User: I am looking at a 66-residue minibinder designed against thermonuclease from Burkholderiales.

Target: MRLLIAWLVAWVGATGGAVAEEVRFEGVVTRITDGDTVWVRPDASNGQQARRKPVKLRLVGLDAPERCQPHGSEAGAALAARVQDRHVTVRRRATDMHGRALGTLWLGDQDVGAWLVAEGHAWSARYGRDPGPYAGQEQRARAAGRGLFAAPNPELPRDFRRRHGPCD

Starting binder: QEFDFDLDSEDARVYIFLQERLSGRRDPANLSAEEFAALARRKFGDGAEVSPKVIRYLREYFRQLQ

A model of the two together, with the target as the first chain:
């Protein structure tokens, strides 16, 4: 969060250099692609013509099951039930060269990614020594046997991809 | 669809970190592969790597900001 605040300052007041575009914006979720990808139409700017084209957002910090993996369709459905057509805040962490956003999605003060992991719809995205931002939510979901964690040893999406390749 | 993000979650973790870390730096697209890897290892540990795809995406991103 505090690194994102620094980027917000750079966005609104930067004197130069390479900075991310808008790092925080509000809008409405118009489409769910899968368990970690949504489209958000930004609110119009007051007094100015704002782009109303939906922005594709990949939720970061979590690893959702692949679409064809066990629980994959359920994860997408849970996300849709939670956020479809709702007013949300996007906190963009990064942008790819095609304008696709990587960041977090918020319903008020509720982190949707944290909710997904806590309900057993995704893992915390660990890498190396970093257990990821939702390790606590994952631990609680495992202890409660929620969603993915109702199975005794659910296969990680990385392992599924290596074994199966892409979903069609 | 051409707009689908094709980095897996691990590559996305590395991509976001390096994009943030290198923003505002002079000429980040010209860092060597080992320079990218050294930064990733500081964050993620000695076994961390930066895939060629992540390096390509970072270079493309920073070149387009120029």
């Amino acid at each position: 969060m505090r690194l994102l605040i620094a980027w917000l300052v750079a966005w609104v007041g930067a004197t130069g250099g390479a900075v991310a575009e808008e790092v925080r914006f509000e809008g409405v979720v118009t489409r769910i692609t899968d368990g970690d990808t949504v489209w958000v139409r930004p609110d119009a700017s007051n007094g100015q013509q704002a782009r109303r084209k939906p922005v594709k957002l990949r939720l970061v910090g979590l690893d959702a099951p692949e679409r064809c993996q066990p629980h994959g369709s359920e994860a997408g459905a849970a996300l849709a039930a939670r956020v479809q057509d709702r007013h949300v805040t996007v906190r963009r962490r990064a942008t790819d060269m095609h304008g696709r956003a990587l960041g977090t999605l918020w319903l008020g003060d509720q982190d949707v990614g944290a909710w997904l992991v806590a309900e057993g719809h995704a893992w915390s995205a660990r890498y190396g020594r970093d257990p990821g931002p939702y390790a606590g939510q994952e631990q609680r979901a495992r202890a409660a046997g929620r969603g993915l964690f109702a199975a005794p040893n659910p296969e990680l999406p990385r392992d599924f991809r290596r074994r199966h390749g892409p979903c069609d | 669809q051409e707009f689908d993000f094709d980095l897996d979650s691990e590559d996305a973790r590395v991509y976001i970190f390096l994009q943030e870390r290198l923003s505002g730096r002079r000429d980040p697209a010209n860092l060597s592969a080992e320079e990218f890897a050294a930064l990733a290892r500081r964050k993620f540990g000695d076994g961390a790597e930066v895939s060629p795809k992540v390096i390509r995406y970072l270079r493309e991103y920073f070149r387009q900001l120029q």

How does it sit?

Expert: The structures here are computed, and every effect on binding is a prediction drawn from them, not a measurement.

Binder helix 1 supplies much of the interface. S9 hydrogen-bonds to target D63, while E10, R13 and E20 form salt bridges with target R158, D130 and R93. Y15, I16 and Q19 lie along the target's strands around A94, T95 and L102. F44, in helix 2, meets the target's Y127–D130 loop, and helix 3 rests against target M97.

User: Taking the best design so far as each round's baseline, what would you expect F5→Y to do to binding strength?

Expert: Probably nothing, as the predictions are similar. In the binder's opening loop, phenylalanine lies against target D96, R100 and L102, whereas tyrosine leans on target R58. Binder Q19 also loses its hydrogen bond to target T95. The starting design remains the baseline.

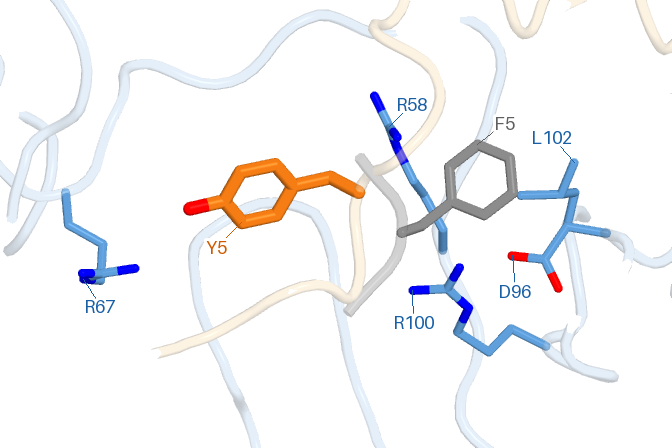
F5→Y, with the old side chain in gray, the new in orange, and target R58, D96, R100 and L102 in blue. In every panel, a dashed line is a polar contact in that particular model; the text goes by what most predictions agree on, which may be fewer bonds.

User: Would you expect E2→W, I16→V and S23→R to destabilise the complex?

Expert: No, it is predicted to be greatly stabilised, and this becomes the baseline. Loop residue S23 only grazes the target, but arginine reaches a salt bridge with target E21 and a hydrogen bond to the target's R93 backbone. V16 keeps target R93, A94 and L102 while releasing V60, and W2 finds no lasting partner. Arginine's reach may explain the gain, though no substitution is isolated.

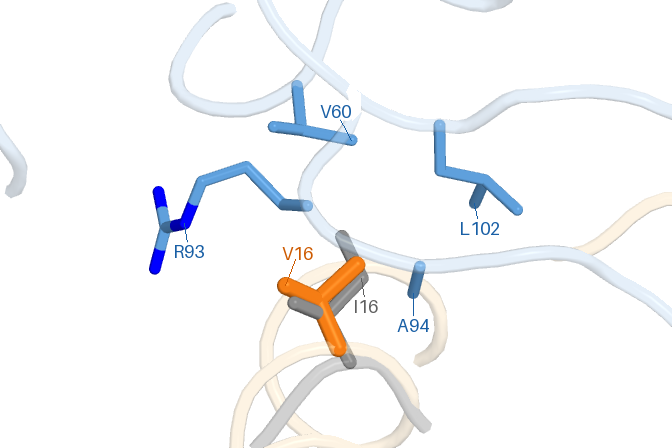
I16→V beside target V60, R93, A94 and L102.

User: My colleague thinks the variant with R13→M, Q19→R and L65→Q binds more poorly than the baseline. Is that true?

Expert: Yes, predicted binding is far weaker, so the baseline stays. Methionine touches target A125 and R126 but cannot reproduce arginine's hydrogen bond to the A125 backbone or its salt bridge with target D130. Binder R19 preserves glutamine's contacts, and position 65 stays off the interface. Lost polar bonding at 13 is a plausible contributor.

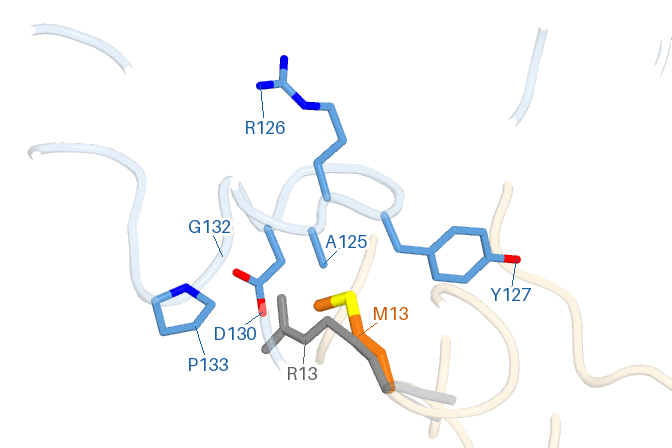
R13→M beside target A125, R126, Y127 and D130.

User: Rate R13→I, G45→Y and Y61→R together: helps, hurts, or neutral?

Expert: Hurts badly, by prediction, and the set is dropped. In the baseline, R13 bonds to target A125 and D130, G45 skims target R129, and Y61 rests on target T95. The variant cannot be placed reliably, so there are no new contacts to explain the loss.

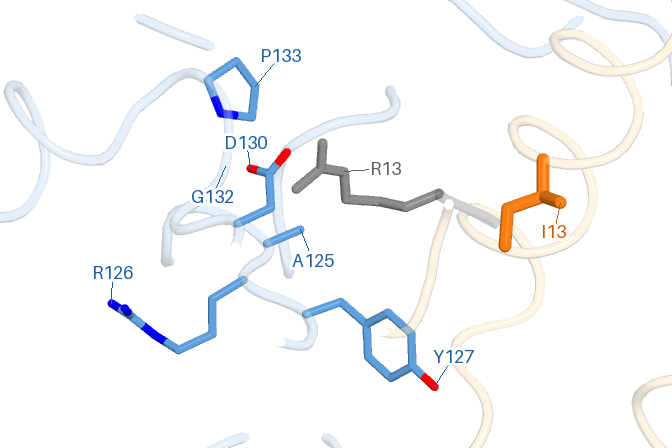
R13→I, with the variant laid onto the earlier design's pose, near target A125, Y127 and D130.

User: What would you expect from S9→D, Y15→F and L31→A?

Expert: Much weaker predicted binding, so the baseline holds. Aspartate at 9 gains salt bridges with target R58 and R161, but replaces serine's hydrogen bond with a negative charge near target D36 and D63. Without its hydroxyl, binder residue 15 loses the bond to the target's T95 backbone and touches only L102. Position 31 stays clear as the binder shifts. Repulsion and the missing hydroxyl could both matter.

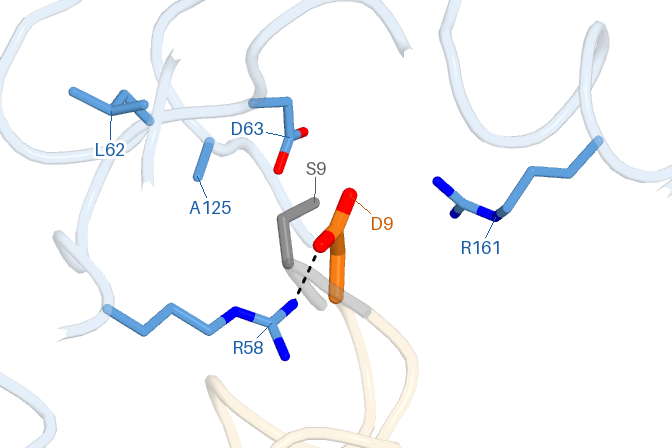
S9→D beside target R58, D63 and R161.

User: Would A12→R, E20→K and K43→M destabilise the complex?

Expert: Yes, severe destabilisation is predicted, and none is kept. Baseline E20 pairs with target R93, K43 pairs with target D130, and A12 sits near target R58 and L102. Placing positive charges beside those arginines could be repulsive, but the variant's placement is too uncertain to confirm this.

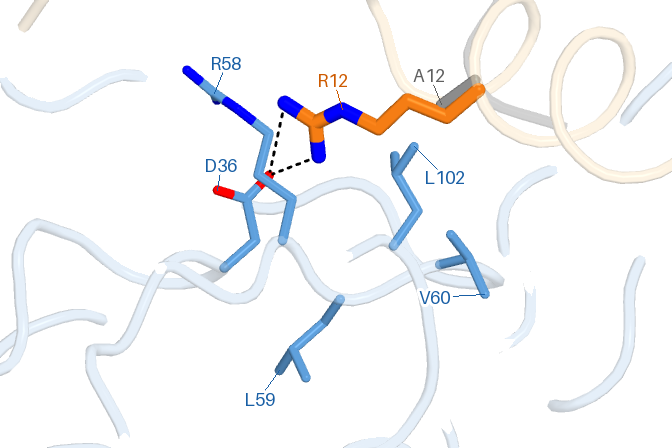
A12→R near target D36, R58, V60 and L102.

User: Is my colleague right that E20→I, R41→G and Y57→P weaken binding?

Expert: No, predicted binding is comparable, leaving the baseline unchanged. Isoleucine gives up the salt bridge with target R93 but lies against both R93 and target E21. G41 makes no stable contact, and P57 loses tyrosine's contact with target M97. The binder shifts and gains hydrogen bonds to the target backbone at L62 and A20, which may compensate.

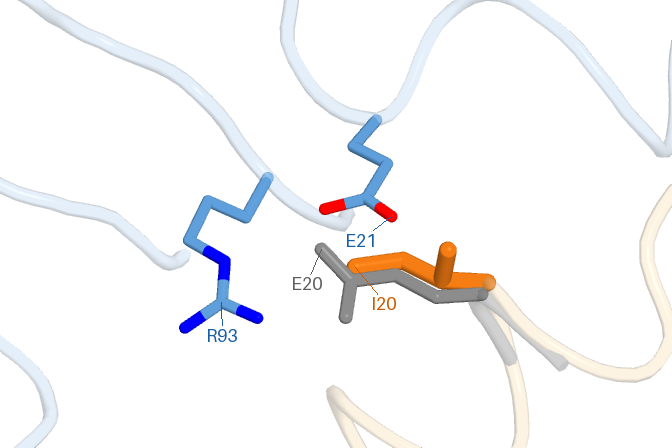
E20→I beside target E21 and R93.

User: Rate L7→V, Q19→I, F44→Y and L65→F: helps, hurts, or neutral?

Expert: Hurts, in the prediction, so they are set aside. V7 loses the backbone hydrogen bond to target R58, and I19 still touches target A94 but cannot bond to T95. Y44 retains phenylalanine's contacts, and F65 reaches target E21 as the binder moves. The lost hydrogen bonds may outweigh that added packing.

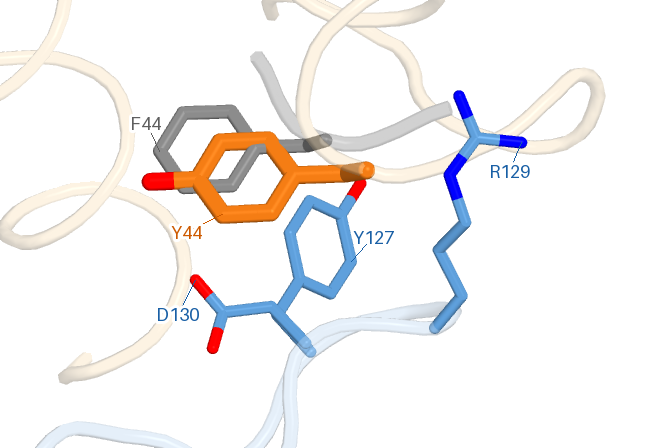
F44→Y beside target Y127, R129 and D130.

User: What should R13→Q do to binding strength, if anything?

Expert: Probably strengthen it, and on that prediction it joins the baseline. Glutamine forfeits the salt bridge with target D130 but hydrogen-bonds to the target backbone at R126 as well as A125. A neutral amide seems well suited to this loop's exposed backbone. Elsewhere, binder Q1 gains a bond to target R67, while S9 loses its bond to target D63.

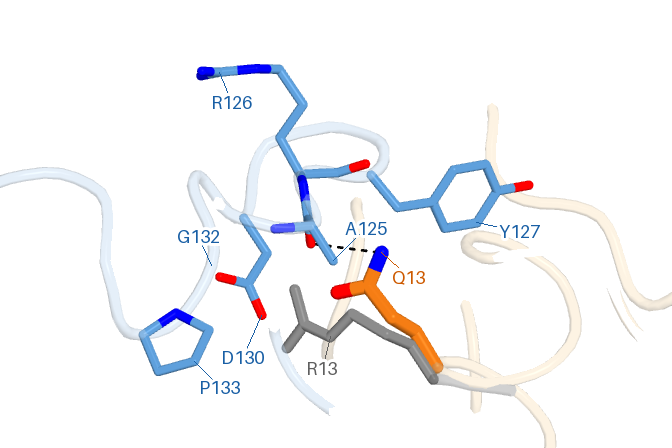
R13→Q beside target A125, R126, Y127 and D130.

User: Would you expect F44→E to destabilise the complex?

Expert: Yes, the modelled complex is less stable, so F44 stays. Its ring lies against target Y127 and D130 while its backbone bonds to that of target R129. Glutamate keeps none of this, and the binder shifts. A carboxylate is presumably a poor replacement for a ring beside the acidic D130.

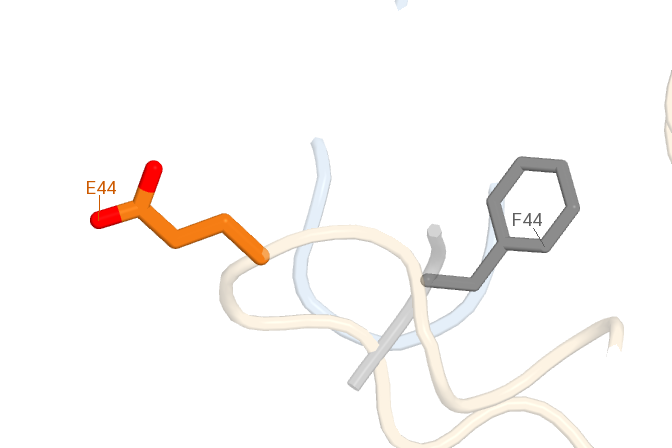
F44→E, with the old binder laid onto the new pose and no target residue close enough to draw.

User: My colleague expects poorer binding from F3→V, E10→V, A12→W and F44→W. Do you agree?

Expert: Yes, the prediction sides with your colleague, and the baseline stands. V3 loses contact with target P166, and V10 keeps target Y127 but loses the salt bridge with target R158. W44 still covers the loop but lacks the backbone bond to target R129. W12 adds packing against target R58, D96 and L102, apparently too little to compensate.

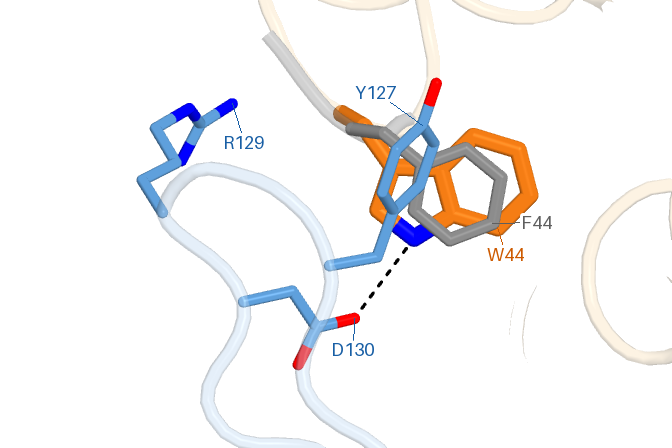
F44→W beside target Y127, R129 and D130.

User: Rate Q13→T, V14→A, R25→V and L31→A: helps, hurts, or neutral?

Expert: Helps, as computed, and all four enter the baseline. T13 trades glutamine's hydrogen bonds for packing against target Y127, which A14 still touches and binder A40 now reaches. In the loop, V25 newly meets target W7, while A31 stays clear. Smaller side chains may let the binder resettle around Y127, though the credit belongs to the group.

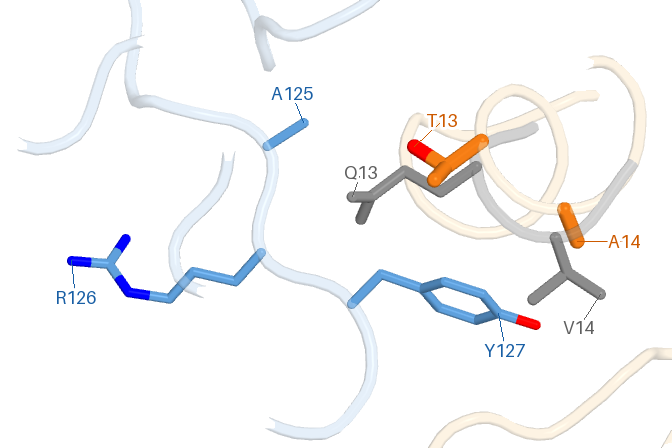
Q13→T and V14→A beside target A125, R126 and Y127.

User: How would you expect W2→D to affect binding?

Expert: Probably not at all, with no predicted gain to change the baseline. Neither side chain holds onto the target from this loop position. Binder D46 gains a salt bridge with target R129 and V25 leaves target W7, with no evident net effect.

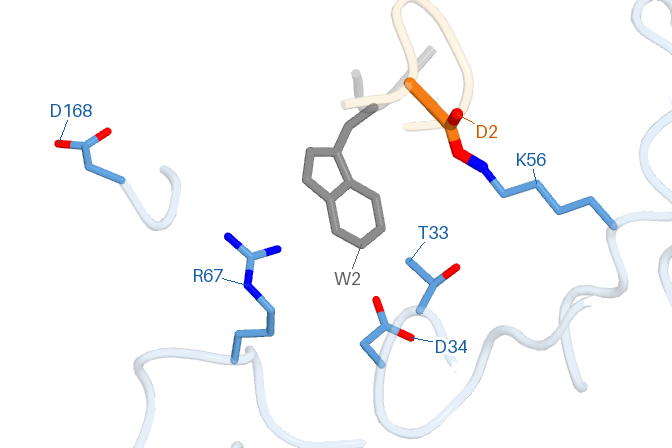
W2→D with target T33, D34, K56 and R67.

User: Would D4→N, A14→L, E20→D and F44→H destabilise the complex?

Expert: Yes, the predicted loss is large, and they are discarded. N4 loses the salt bridge with target K56, and D20, perhaps too short, loses the one with target R93. H44 keeps its packing but swaps the backbone bond to target R129 for a hydrogen bond to D130. L14 still touches target Y127, though its bulk may contribute to the binder's shift.

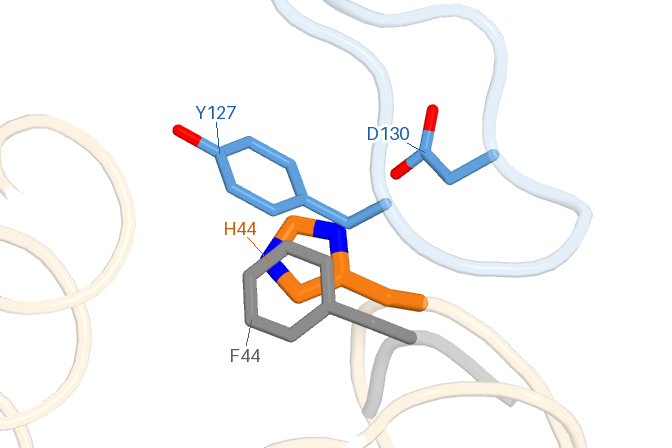
F44→H beside target Y127 and D130.

User: Is it true, as my colleague thinks, that W2→E, A14→P, V16→I and V25→R give poorer binding?

Expert: Yes, binding is predicted to weaken, so the baseline is retained. Position 2 remains free, I16 regains target V60, and R25 loses target W7. P14 still touches target Y127, but binder E10 and A40 slip off that ring. Proline lacks a backbone NH and may distort helix 1, although its effect is not isolated.

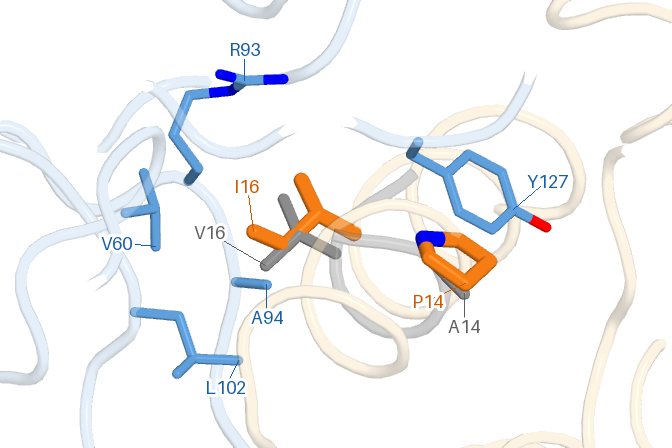
V16→I and A14→P with target V60, R93, L102 and Y127.

User: Rate R23→F: helps, hurts, or neutral?

Expert: Hurts, according to the prediction, so R23 stays. In this baseline its backbone hydrogen-bonds to target W11. Phenylalanine instead settles against target V19 and A20, and the binder moves, switching E10's salt bridge from target R158 to R161. The new hydrophobic contact may draw it into a less favorable position.

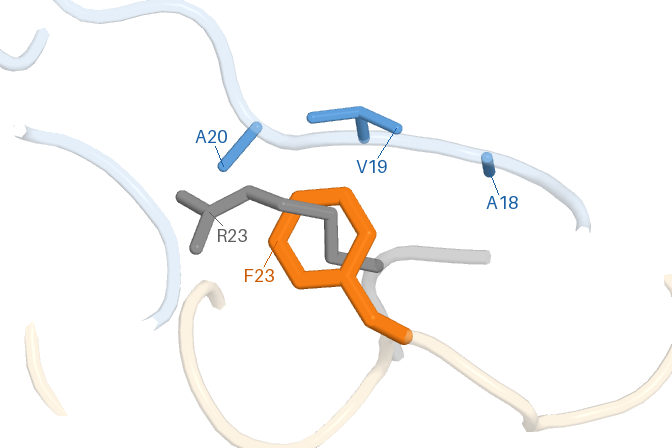
R23→F, with the old binder laid onto the new pose, near target A18, V19 and A20.

User: What would A14→M, G24→L, G47→N and V50→Y do to binding strength?

Expert: They are expected to weaken it greatly, and none carries forward. M14 still meets target Y127, while the three loop positions have little target contact before or after. The binder shifts, and A40 leaves Y127. Bulk at 14 or lost glycine flexibility could be responsible, but the contacts do not settle it.

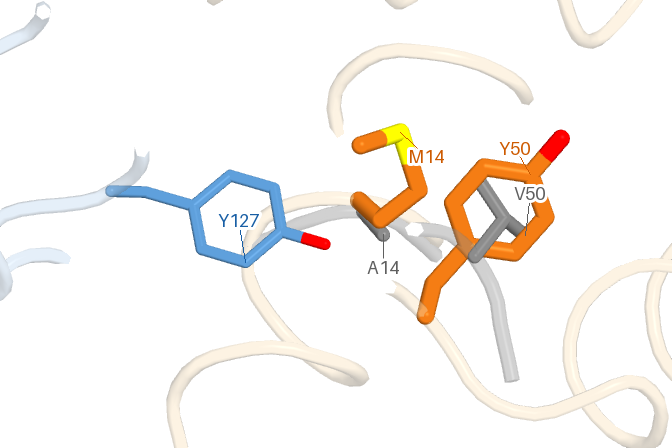
A14→M and V50→Y beside target Y127.

User: Would you expect K43→R to destabilise the complex?

Expert: No, predicted stability stays about the same, and the baseline keeps K43. This helix 2 lysine now has no lasting partner, whereas arginine forms a salt bridge with target D130. Binder V25 also leaves target W7. The charge pair may barely repay the cost of shedding water.

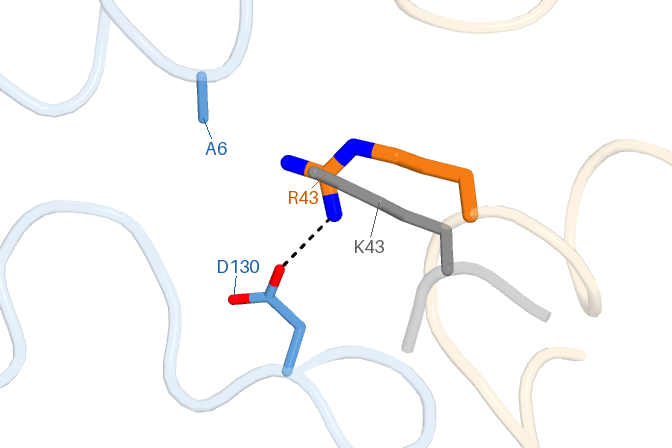
K43→R with target A6 and D130.

User: My colleague suspects Y15→N, Q19→A and E60→F weaken binding. Is that so?

Expert: Yes, predicted binding is far poorer, so they are not adopted. Baseline Y15 and Q19 both hydrogen-bond to the target's T95 backbone, and E60 rests on target M97. Removing the ring at 15 and the amide at 19 plausibly loosens that grip, but there is no dependable variant structure to show it.

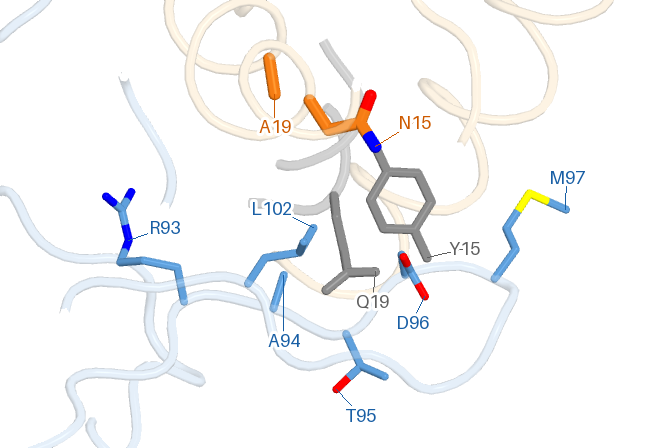
Y15→N and Q19→A near target A94, T95, D96 and L102.

User: Which design is best overall?

Expert: The baseline from round twelve, predicted to bind far better than the start. It carries E2→W, R13→T, V14→A, I16→V, S23→R, R25→V and L31→A.

Final binder: QWFDFDLDSEDATAYVFLQERLRGVRDPANASAEEFAALARRKFGDGAEVSPKVIRYLREYFRQLQ

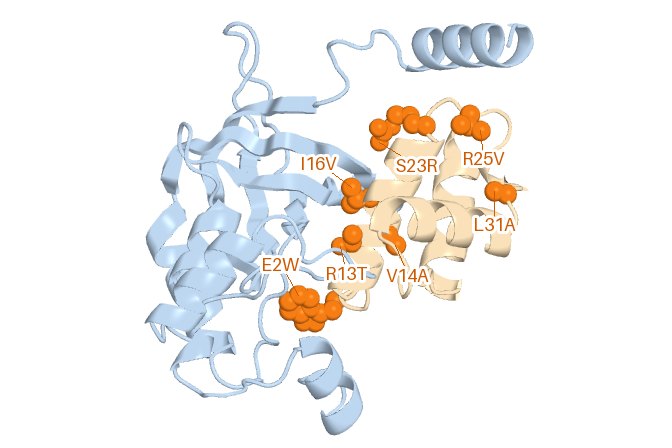
The whole final complex, with the target pale blue, the binder pale orange, and side chains that differ from the start as orange spheres.

User: What does this target want from a binder?

Expert: The predictions favor a helix that spans the target's R93–D96 strand and its Y127 loop. Along the strand, they favor binder Y15 and Q19 bonding to the target's T95 backbone, with a compact hydrophobic residue such as valine at 16. Binder E20 pairs with target R93, though isoleucine there is tolerated in one combination.

Around target Y127, they favor threonine or glutamine at binder position 13, a small residue at 14, and phenylalanine at 44. Binder S9 suits the acidic target D63, acids at 4 and 10 meet target K56 and R158, and arginine is preferred to phenylalanine at 23.

The clearest things to avoid, each tested alone, are glutamate at 44 and phenylalanine at 23. Grouped substitutions also argue, less directly, against aspartate at 9, methionine or isoleucine at 13, bulk or proline at 14, lysine or aspartate at 20, other rings at 44, and removing the hydrogen-bonding groups at 15 and 19.